# Designing a nanobody for the strand and helix of SpoVG

The target is SpoVG, a putative septation protein from bacteria. The site joins two unlike surfaces. One is a strand, whose backbone can pair with a strand from a binder and whose side chains are partly greasy. The other is a helix studded with acidic residues, with some small and oily ones between them. A binder has to satisfy both at once, and the chemistry that suits one may not suit the other.

Every structure and every binding call here comes from computation; none has been measured.

Target sequence: MEITEVSITPLEESRLKAYVNITFDEVFVIHGLRVIQGNHGMFVSMPARRLPDGSYKDIAHPITNAFRLKIQQVVLDAYKEIISENTLEKTEDQKQENVAVQ

Starting nanobody: QVQLVESGGGSVQAGGSLRLSCAASGYIDRNYSVAWFRQAPGKGDERVAVIRIRDSSTNYADSVKGRFTISQDNAKNTVYLQMNSLKPEDTALYYCASRRRRNEYTYRINWGQGTQVTVSS

Folding the sequences together gives this model.
């Protein structure tokens, strides 16, 4: 089972950094993954529903540690690339705006 | 759709070198990044290196920094992984993946099949 597409929607929040969708084998999509800033770094949470007792249960999750790590590496690498490009665009826009004022 | 074929794997003694190739079936335009992953027995997959095609910027896993170098040859649609100072812990199936930006939020990912690297003490 292969990850064939990743959709990353960044957010301007301290803990919830992005919404994530993953497509597997070009035929099946899972929505509702998230990039979360934890106390010990960023991680990827699985889509979950709230149970009546107030706890959460994953709607979908990898059942092997190897695949869980692969999802996390793929998603976090894509997220970091988007954030890096957005930072560069923001810096260049501010630089060009300052030059135009001068 | 781009297909990826790895080559250059094999067996070497510790301290030796190998160069892996990731050849693409089609043009790798500026919207691509190419990464090398490895899968060792009993361990999860590790992304060891990535190169962004448009500006050749690179990133490495800490486990390989200073020993591995990722590079590209755009004329050949090929990405290389130069592996120096190899250790037995580097023994793994090495495979490449391409990531192409389709739009602001979406990446398309293609996976290679892999080439085996075995480092003996």
């Amino acid at each position: 089972m292969e990850i064939t597409e990743v959709s990353i929607t960044p957010l301007e929040e301290s803990r919830l950094k992005a919404y994530v969708n993953i497509t597997f084998d070009e035929v099946f999509v899972i929505h509702g993954l998230r990039v979360i800033q934890g106390n010990h770094g960023m991680f990827v949470s699985m889509p979950a529903r709230r149970l009546p007792d107030g706890s959460y249960k994953d709607i979908a999750h990898p059942i092997t540690n190897a695949f869980r790590l692969k999802i996390q590496q793929v998603v976090l690498d894509a997220y970091k690339e988007i954030i890096s490009e957005n930072t560069l665009e923001k810096t260049e826009d501010q630089k060009q705006e300052n030059v135009a004022v001068q | 759709q781009v297909q990826l074929v790895e080559s250059g794997g094999g067996s070497v003694q510790a301290g030796g070198s190998l160069r892996l190739s990731c050849a693409a079936s089609g043009y790798i335009d500026r919207n691509y990044s190419v990464a090398w992953f490895r899968q060792a027995p009993g361990k999860g997959d590790e992304r060891v290196a990535v190169i962004r095609i448009r500006d050749s910027s690179t990133n490495y896993a800490d486990s390989v920094k200073g020993r591995f170098t990722i590079s590209q040859d755009n004329a050949k649609n090929t990405v290389y992984l130069q592996m120096n100072s190899l250790k037995p812990e580097d023994t793994a199936l090495y495979y490449c993946a391409s990531r192409r930006r389709r739009n602001e939020y979406t990446y398309r990912i293609n996976w290679g099949q892999g080439t085996q690297v075995t480092v003996s003490s």

In the starting model, the nanobody's CDR3 runs along the target's strand, with the backbones of Tyr105, Tyr107 and Ile109 pairing with the target's Ile8, Val6 and Thr4. Arginines from CDR2, CDR3 and the framework reach the target's acidic residues. This is the first baseline, and each mutant is compared with the baseline of its moment.

## The acidic helix and the ends of CDR3

Does Arg101Lys/Tyr107Asn compromise recognition of the target?

Prediction: Yes, recognition is compromised, and the baseline stays. Both residues are in CDR3. Lys101 keeps Arg101's salt bridge with the target's Glu85. Asn107 keeps the backbone bond to Val6 but loses Tyr107's packing on the target's Ala78, Glu81 and Ile82. That lost packing is a likely reason, though the two replacements were not tested apart.

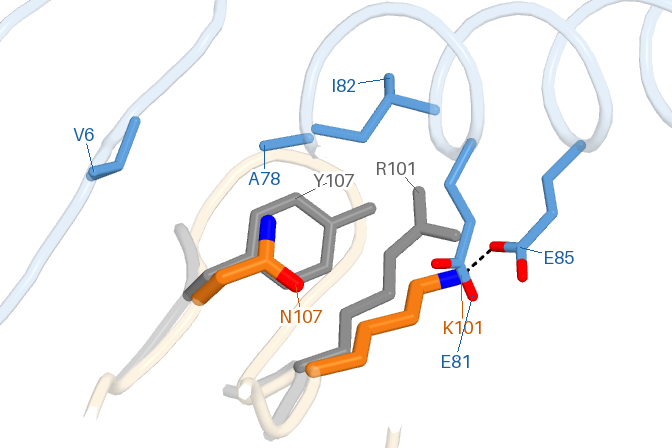
Arg101Lys and Tyr107Asn near the target's Val6, Ala78, Glu81, Ile82 and Glu85, with the old side chains gray, the new ones orange and the target blue. Dashes in these pictures mark polar contacts in a single prediction; the text follows the consensus of the predictions, so the two can differ.

Weaker or stronger: the binder with Arg54Tyr/Arg108Gln?

Prediction: Much weaker; the baseline is kept. Arg54, in CDR2, held a salt bridge with the target's Glu85, and Tyr54 finds no steady partner. Arg108, late in CDR3, paired with the target's Glu26, while Gln108 makes only marginal contact with Thr4 and Glu5. Two positive charges facing acids are gone, which plausibly hurts, but the trial cannot divide the blame.

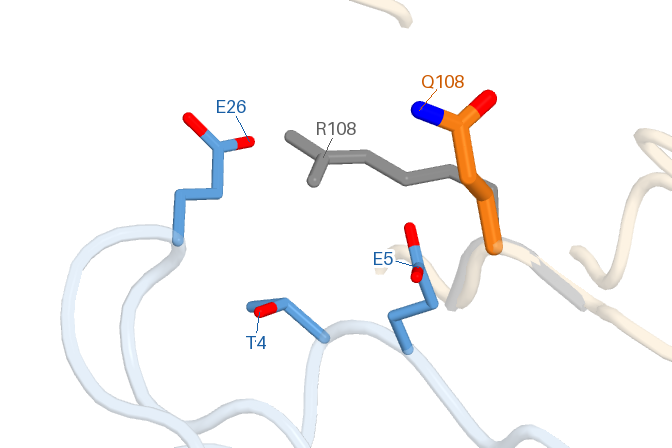
Arg108Gln beside the target's Thr4, Glu5 and Glu26.

Would you tell me whether the Ser33Lys/Arg102His mutant binds more tightly or more loosely than the baseline?

Prediction: More loosely, so neither replacement is carried forward. In CDR1, Ser33 hardly met the target, and Lys33 gains a salt bridge with its Glu81. In CDR3, Arg102 loses its salt bridge with the target's Glu5, and His102 has no steady contact. Arg108 swings over to Glu5 instead. The new charge pair evidently does not make up for the rest, and the contacts do not show why.

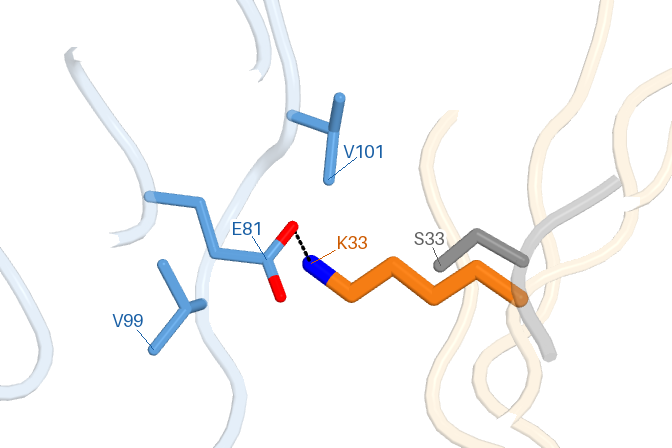
Ser33Lys beside the target's Glu81, Val99 and Val101.

## Along the target's strand

Sort Ile109Val into one of three bins: stronger binder, weaker binder, or no change.

Prediction: No change, and Ile109 stays in the baseline. This residue closes CDR3. Val109 keeps the backbone pairing with the target's Thr4 and packs on both Ile3 and Thr4. One compact hydrophobic side chain replaces another, which probably explains the tie.

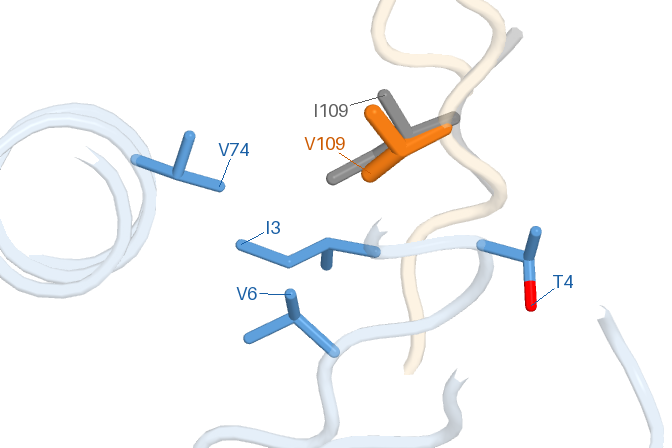
Ile109Val beside the target's Ile3, Thr4, Val6 and Val74.

Does Tyr105Val compromise recognition of the target?

Prediction: No, recognition is about the same, and the baseline stands. At the other end of the paired stretch, Val105 keeps the backbone bond and the packing on the target's Ile8 but gives up Pro10. Arg101 also loses its salt bridge with Glu85. The preserved backbone pairing may be what matters most here.

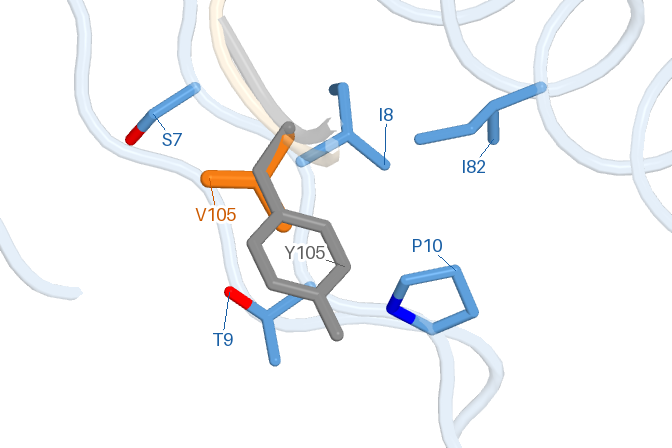
Tyr105Val beside the target's Ser7, Ile8, Thr9, Pro10 and Ile82.

## Asp77, Glu5 and the edge of CDR2

Weaker or stronger: the binder with Arg99Tyr/Arg108Lys?

Prediction: Stronger, and both replacements enter the baseline. In CDR3, Arg99 packed on the target's Ala78 and bridged to Glu81; Tyr99 instead packs on and hydrogen-bonds to Asp77. Lys108 trades Arg108's salt bridge with Glu26 for one with Glu5. Arg52 in CDR2 now bridges to Glu81, so that acid still has a positive partner. This may be why giving up Arg99 is affordable, but the gain belongs to the pair.

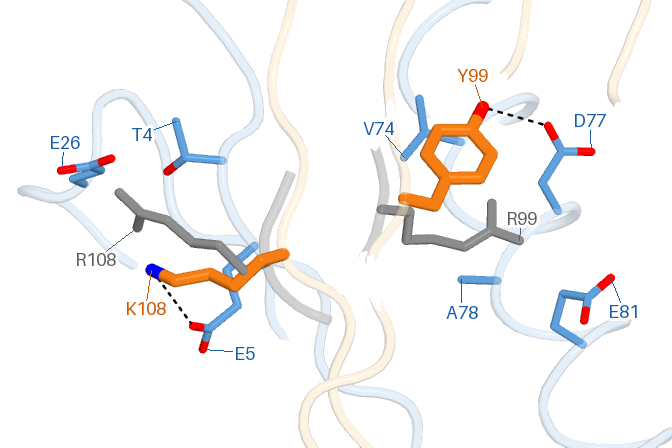
Arg99Tyr and Arg108Lys among the target's Glu5, Glu26, Asp77, Ala78 and Glu81.

Would you say the Ser57Lys mutant binds more tightly or more loosely than this new baseline?

Prediction: Neither; it binds about as well, and Ser57 stays. This CDR2 residue had no steady contact with the target, and Lys57 only grazes Ser84. With so little gained or lost, a tie is unsurprising.

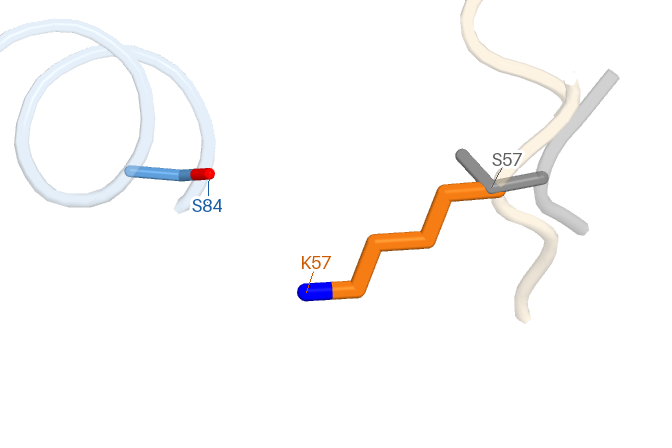
Ser57Lys beside the target's Ser84.

## The middle of CDR3

Sort Thr106Val/Tyr107Glu into one of three bins: stronger binder, weaker binder, or no change.

Prediction: Weaker binder, by a wide margin; the baseline holds. Thr106 packed on the target's Glu5, and Tyr107 on Ala78, Glu81 and Ile82. The model cannot place the mutant reliably, so there are no new contacts to compare. A negative charge at 107, so near Glu81, is a plausible culprit, though Thr106Val came with it.

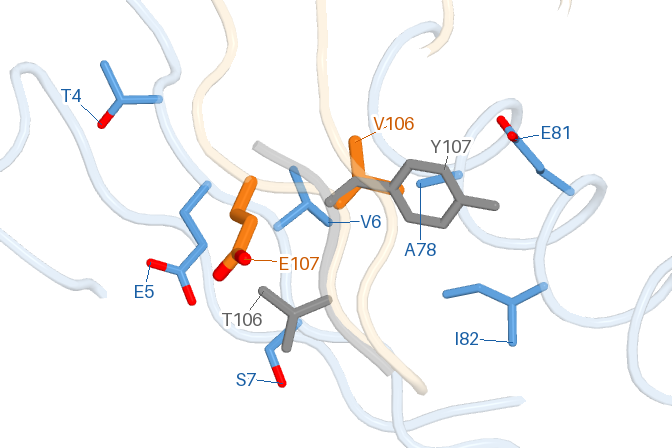
Thr106Val and Tyr107Glu near the target's Glu5, Val6, Ala78, Glu81 and Ile82.

Does Tyr99Trp/Tyr107Asp compromise recognition of the target?

Prediction: Yes, severely, and both tyrosines stay. Tyr99 had its hydrogen bond to the target's Asp77, and Tyr107 its packing around Ala78 and Ile82. Again the mutant gets no trustworthy placement. Asp107 would bring negative charge towards an acidic helix, which probably counts against it, but Trp99 cannot be cleared.

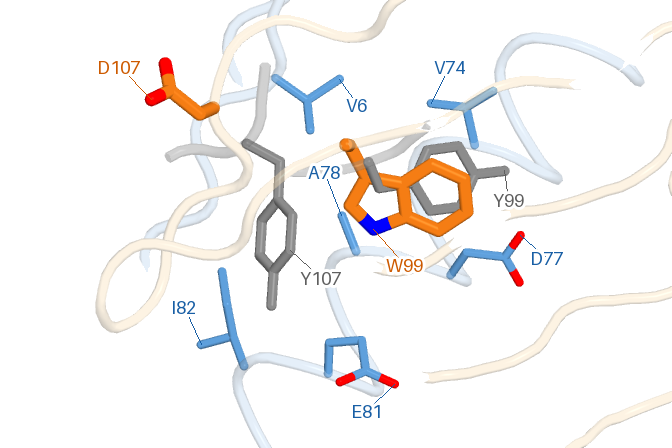
Tyr99Trp and Tyr107Asp laid onto the earlier design's pose, near the target's Val6, Asp77, Ala78, Glu81 and Ile82.

## The end of the strand, with CDR1 and the helix

Weaker or stronger: the binder with Ser33His/Ile109Thr?

Prediction: Much weaker; the baseline is unchanged. His33 gains packing and a hydrogen bond with the target's Glu81. Thr109 keeps the backbone pairing with Thr4 and adds hydrogen bonds to the backbone of Ile3 and Thr4, but loses Ile109's packing on Ile3, Val6 and Val74. A smaller, more polar side chain covers less of that greasy surface, a likely but unisolated cause.

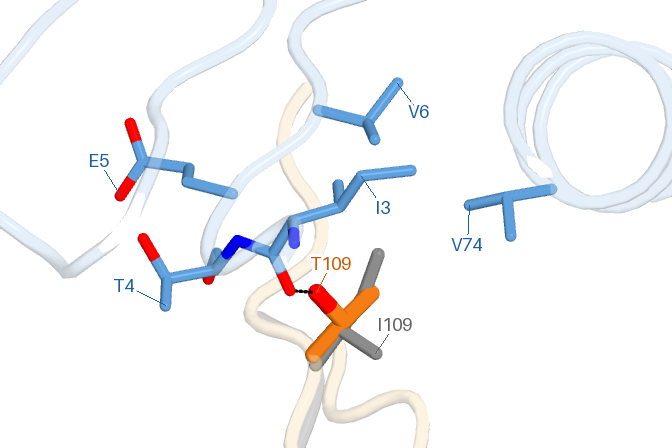
Ile109Thr beside the target's Ile3, Thr4, Glu5, Val6 and Val74.

Would you tell me whether the Tyr99Val/Ile109Met mutant binds more tightly or more loosely than the baseline?

Prediction: More loosely, so Tyr99 and Ile109 remain. Val99 has no steady contact, losing both the packing on the target's Asp77 and the hydrogen bond, which a valine side chain cannot make. Met109 keeps the pairing with Thr4 and still packs on Val6 and Val74, but not on Ile3. The loss at 99 looks the larger, though the trial does not separate them.

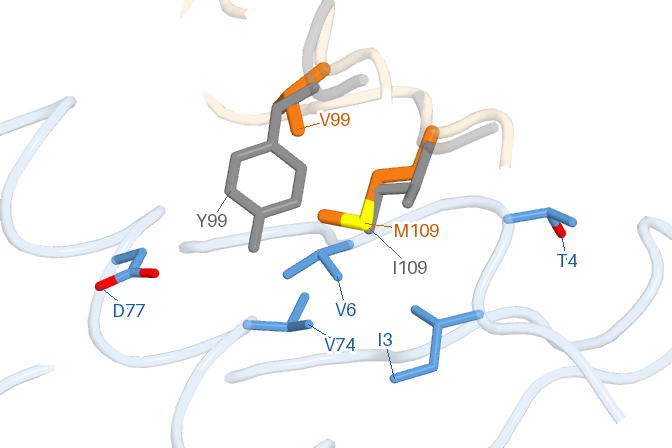
Tyr99Val and Ile109Met near the target's Ile3, Thr4, Val6, Val74 and Asp77.

## Position 107 and its neighbour in CDR2

Sort Tyr107Phe into one of three bins: stronger binder, weaker binder, or no change.

Prediction: Stronger binder, and Phe107 joins the baseline. This replacement stands alone, so the gain is its own. Phe107 keeps the backbone bond to the target's Val6 and the packing on Ala78, Glu81 and Ile82. What goes is a hydroxyl that had no hydrogen bond to the target in the model, and shedding that polar group in a partly greasy spot probably helps.

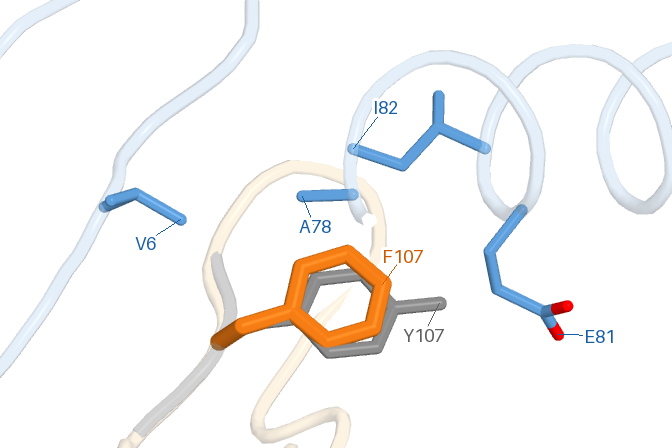
Tyr107Phe beside the target's Val6, Ala78, Glu81 and Ile82.

Does Arg52Trp/Phe107Val compromise recognition of the target?

Prediction: No, recognition improves, and both replacements are carried forward. Arg52 had a salt bridge with the target's Glu81 and a hydrogen bond to Ser84. Trp52 packs across Asp77, Lys80 and Glu81 and hydrogen-bonds to the backbone of Asp77. Val107 keeps every contact Phe107 had. The broad aromatic surface of Trp52 may be the larger contribution, but the two arrived together.

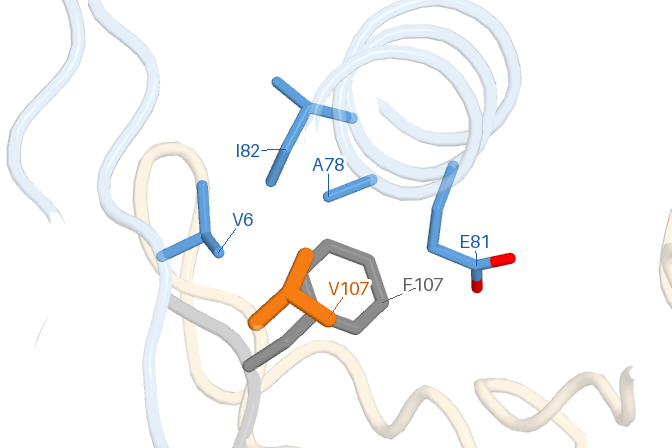
Phe107Val beside the target's Val6, Ala78, Glu81 and Ile82.

## The outer rim of CDR1 and CDR2

Weaker or stronger: the binder with Asn31Tyr/Arg54Asn?

Prediction: Neither, so the baseline stays. Asn31 in CDR1 had only slight contact, and Tyr31 has none that lasts. Arg54 bridged to the target's Glu85 and Glu92, and Asn54 drops both. Other positive side chains still face this helix, which may cushion the loss.

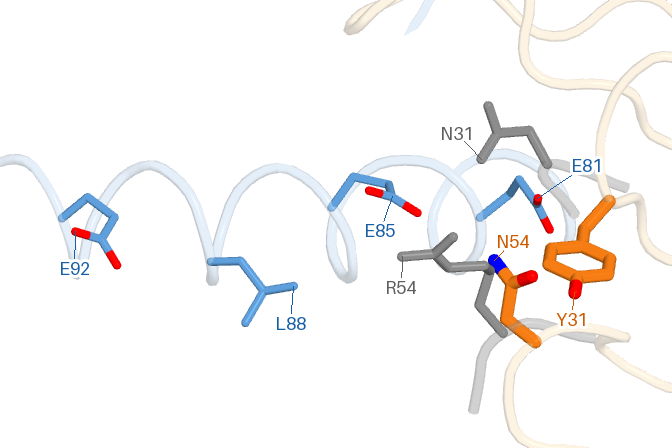
Asn31Tyr and Arg54Asn near the target's Glu81, Glu85, Leu88 and Glu92.

## CDR3 between strand and helix

Would you say the Arg102Tyr/Ile109Glu mutant binds more tightly or more loosely than the baseline?

Prediction: Far more loosely, and neither replacement is kept. Arg102 now only brushes the target's Glu5, while Ile109 packs on Ile3 and Thr4. No dependable model of the mutant emerges. A charged side chain suits that hydrophobic contact poorly, so Glu109 is the likelier problem, without proof.

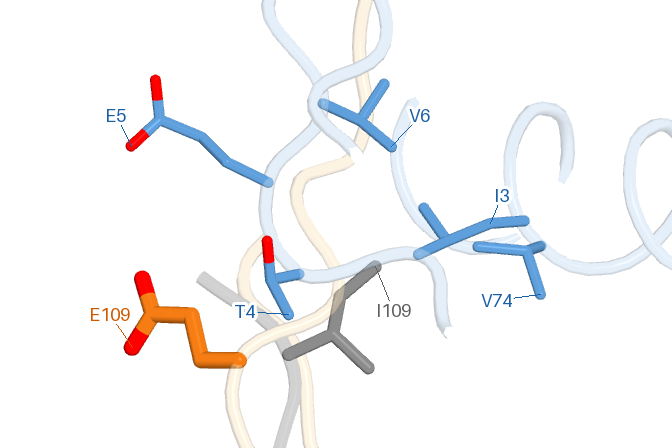
Ile109Glu laid onto the earlier design's pose, beside the target's Ile3, Thr4, Glu5, Val6 and Val74.

Sort Val50Ala/Ile109Leu into one of three bins: stronger binder, weaker binder, or no change.

Prediction: No change; the baseline stands. Ala50, in CDR2, loses Val50's packing on the target's Asp77. Leu109 keeps the pairing with Thr4 and packs on Ile3, Thr4, Glu5 and Val74. Position 109 remains hydrophobic, which fits the tie.

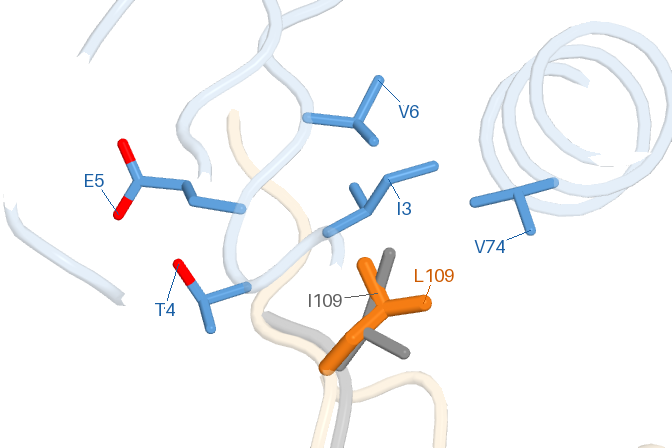
Ile109Leu beside the target's Ile3, Thr4, Glu5, Val6 and Val74.

Does Asn31Asp/Val107Ile compromise recognition of the target?

Prediction: No, recognition is about the same, and the baseline stays. Asp31 sits close to the target's Glu85, a like charge, yet at no visible cost. Ile107 repeats all of Val107's contacts, as one branched hydrophobic residue standing in for another might.

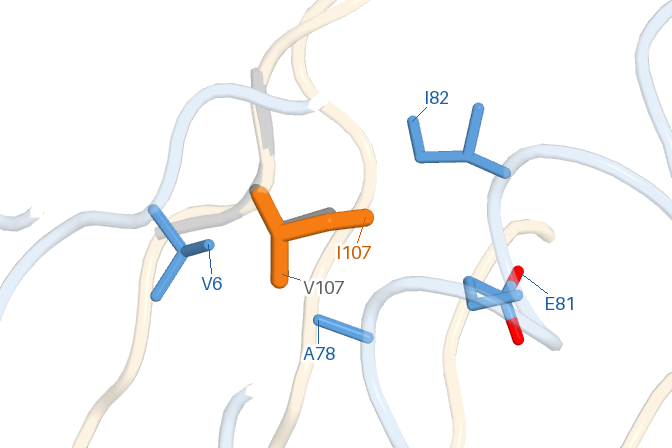
Val107Ile beside the target's Val6, Ala78, Glu81 and Ile82.

Weaker or stronger: the binder with Tyr99Asn/Val107Asn?

Prediction: Much weaker, and the baseline is retained. Asn99 loses the hydrogen bond and packing on the target's Asp77, touching Ala78 instead. Asn107 keeps the backbone bond to Val6 but no longer packs on Glu81 or Ile82. Two polar replacements leave less hydrophobic cover, probably to the mutant's cost, in shares unknown.

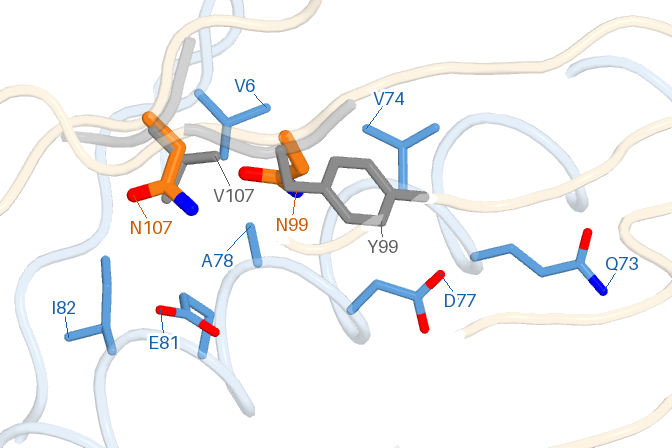
Tyr99Asn and Val107Asn near the target's Val6, Asp77, Ala78, Glu81 and Ile82.

## The complete interface

The best design overall is the last baseline, which carries Arg52Trp, Arg99Tyr, Tyr107Val and Arg108Lys. It is predicted to bind far better than the starting nanobody.

Final nanobody: QVQLVESGGGSVQAGGSLRLSCAASGYIDRNYSVAWFRQAPGKGDERVAVIWIRDSSTNYADSVKGRFTISQDNAKNTVYLQMNSLKPEDTALYYCASYRRRNEYTVKINWGQGTQVTVSS

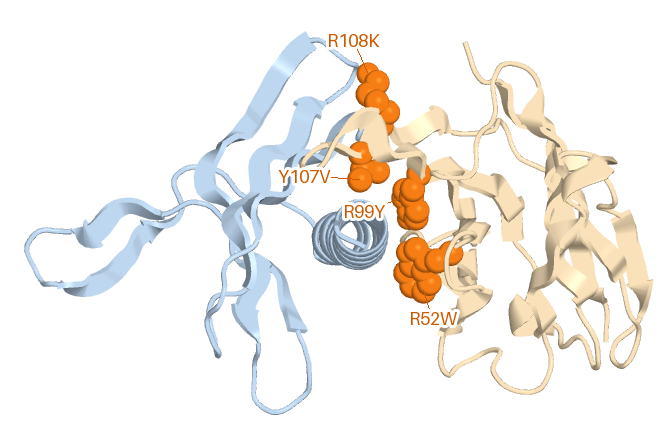
The whole modelled complex, with the target pale blue, the binder pale orange and the side chains that differ from the start as orange spheres.

## What this target wants from a binder

The predictions favor a CDR3 that pairs its backbone with the target's strand and turns hydrophobic side chains towards both strand and helix. Position 107 carries much of this. Phe improves on Tyr by itself, and Val and Ile also serve, whereas Asn, Asp and Glu appear only in weaker mutants, always with a second replacement. Keeping the backbone bond to Val6 is not enough.

Position 109 wants a compact hydrophobic residue: Ile, Val and Leu score alike, while Thr and Glu feature in much weaker pairs. At 99, Tyr suits Asp77, and Trp, Val and Asn each belong to a weaker pair. Trp at 52 looks favorable over the helix, though it came with Val107.

Positive charge suits the acidic surroundings, with Lys or Arg at 108 a sensible choice. Not every charge pair is vital, since Asn at 54 is tolerated in the final design. Nor does each added contact pay: Lys and His at 33 both reach Glu81, yet both sit in weaker mutants. Above all, the predictions advise against polar or acidic side chains at 107 and 109.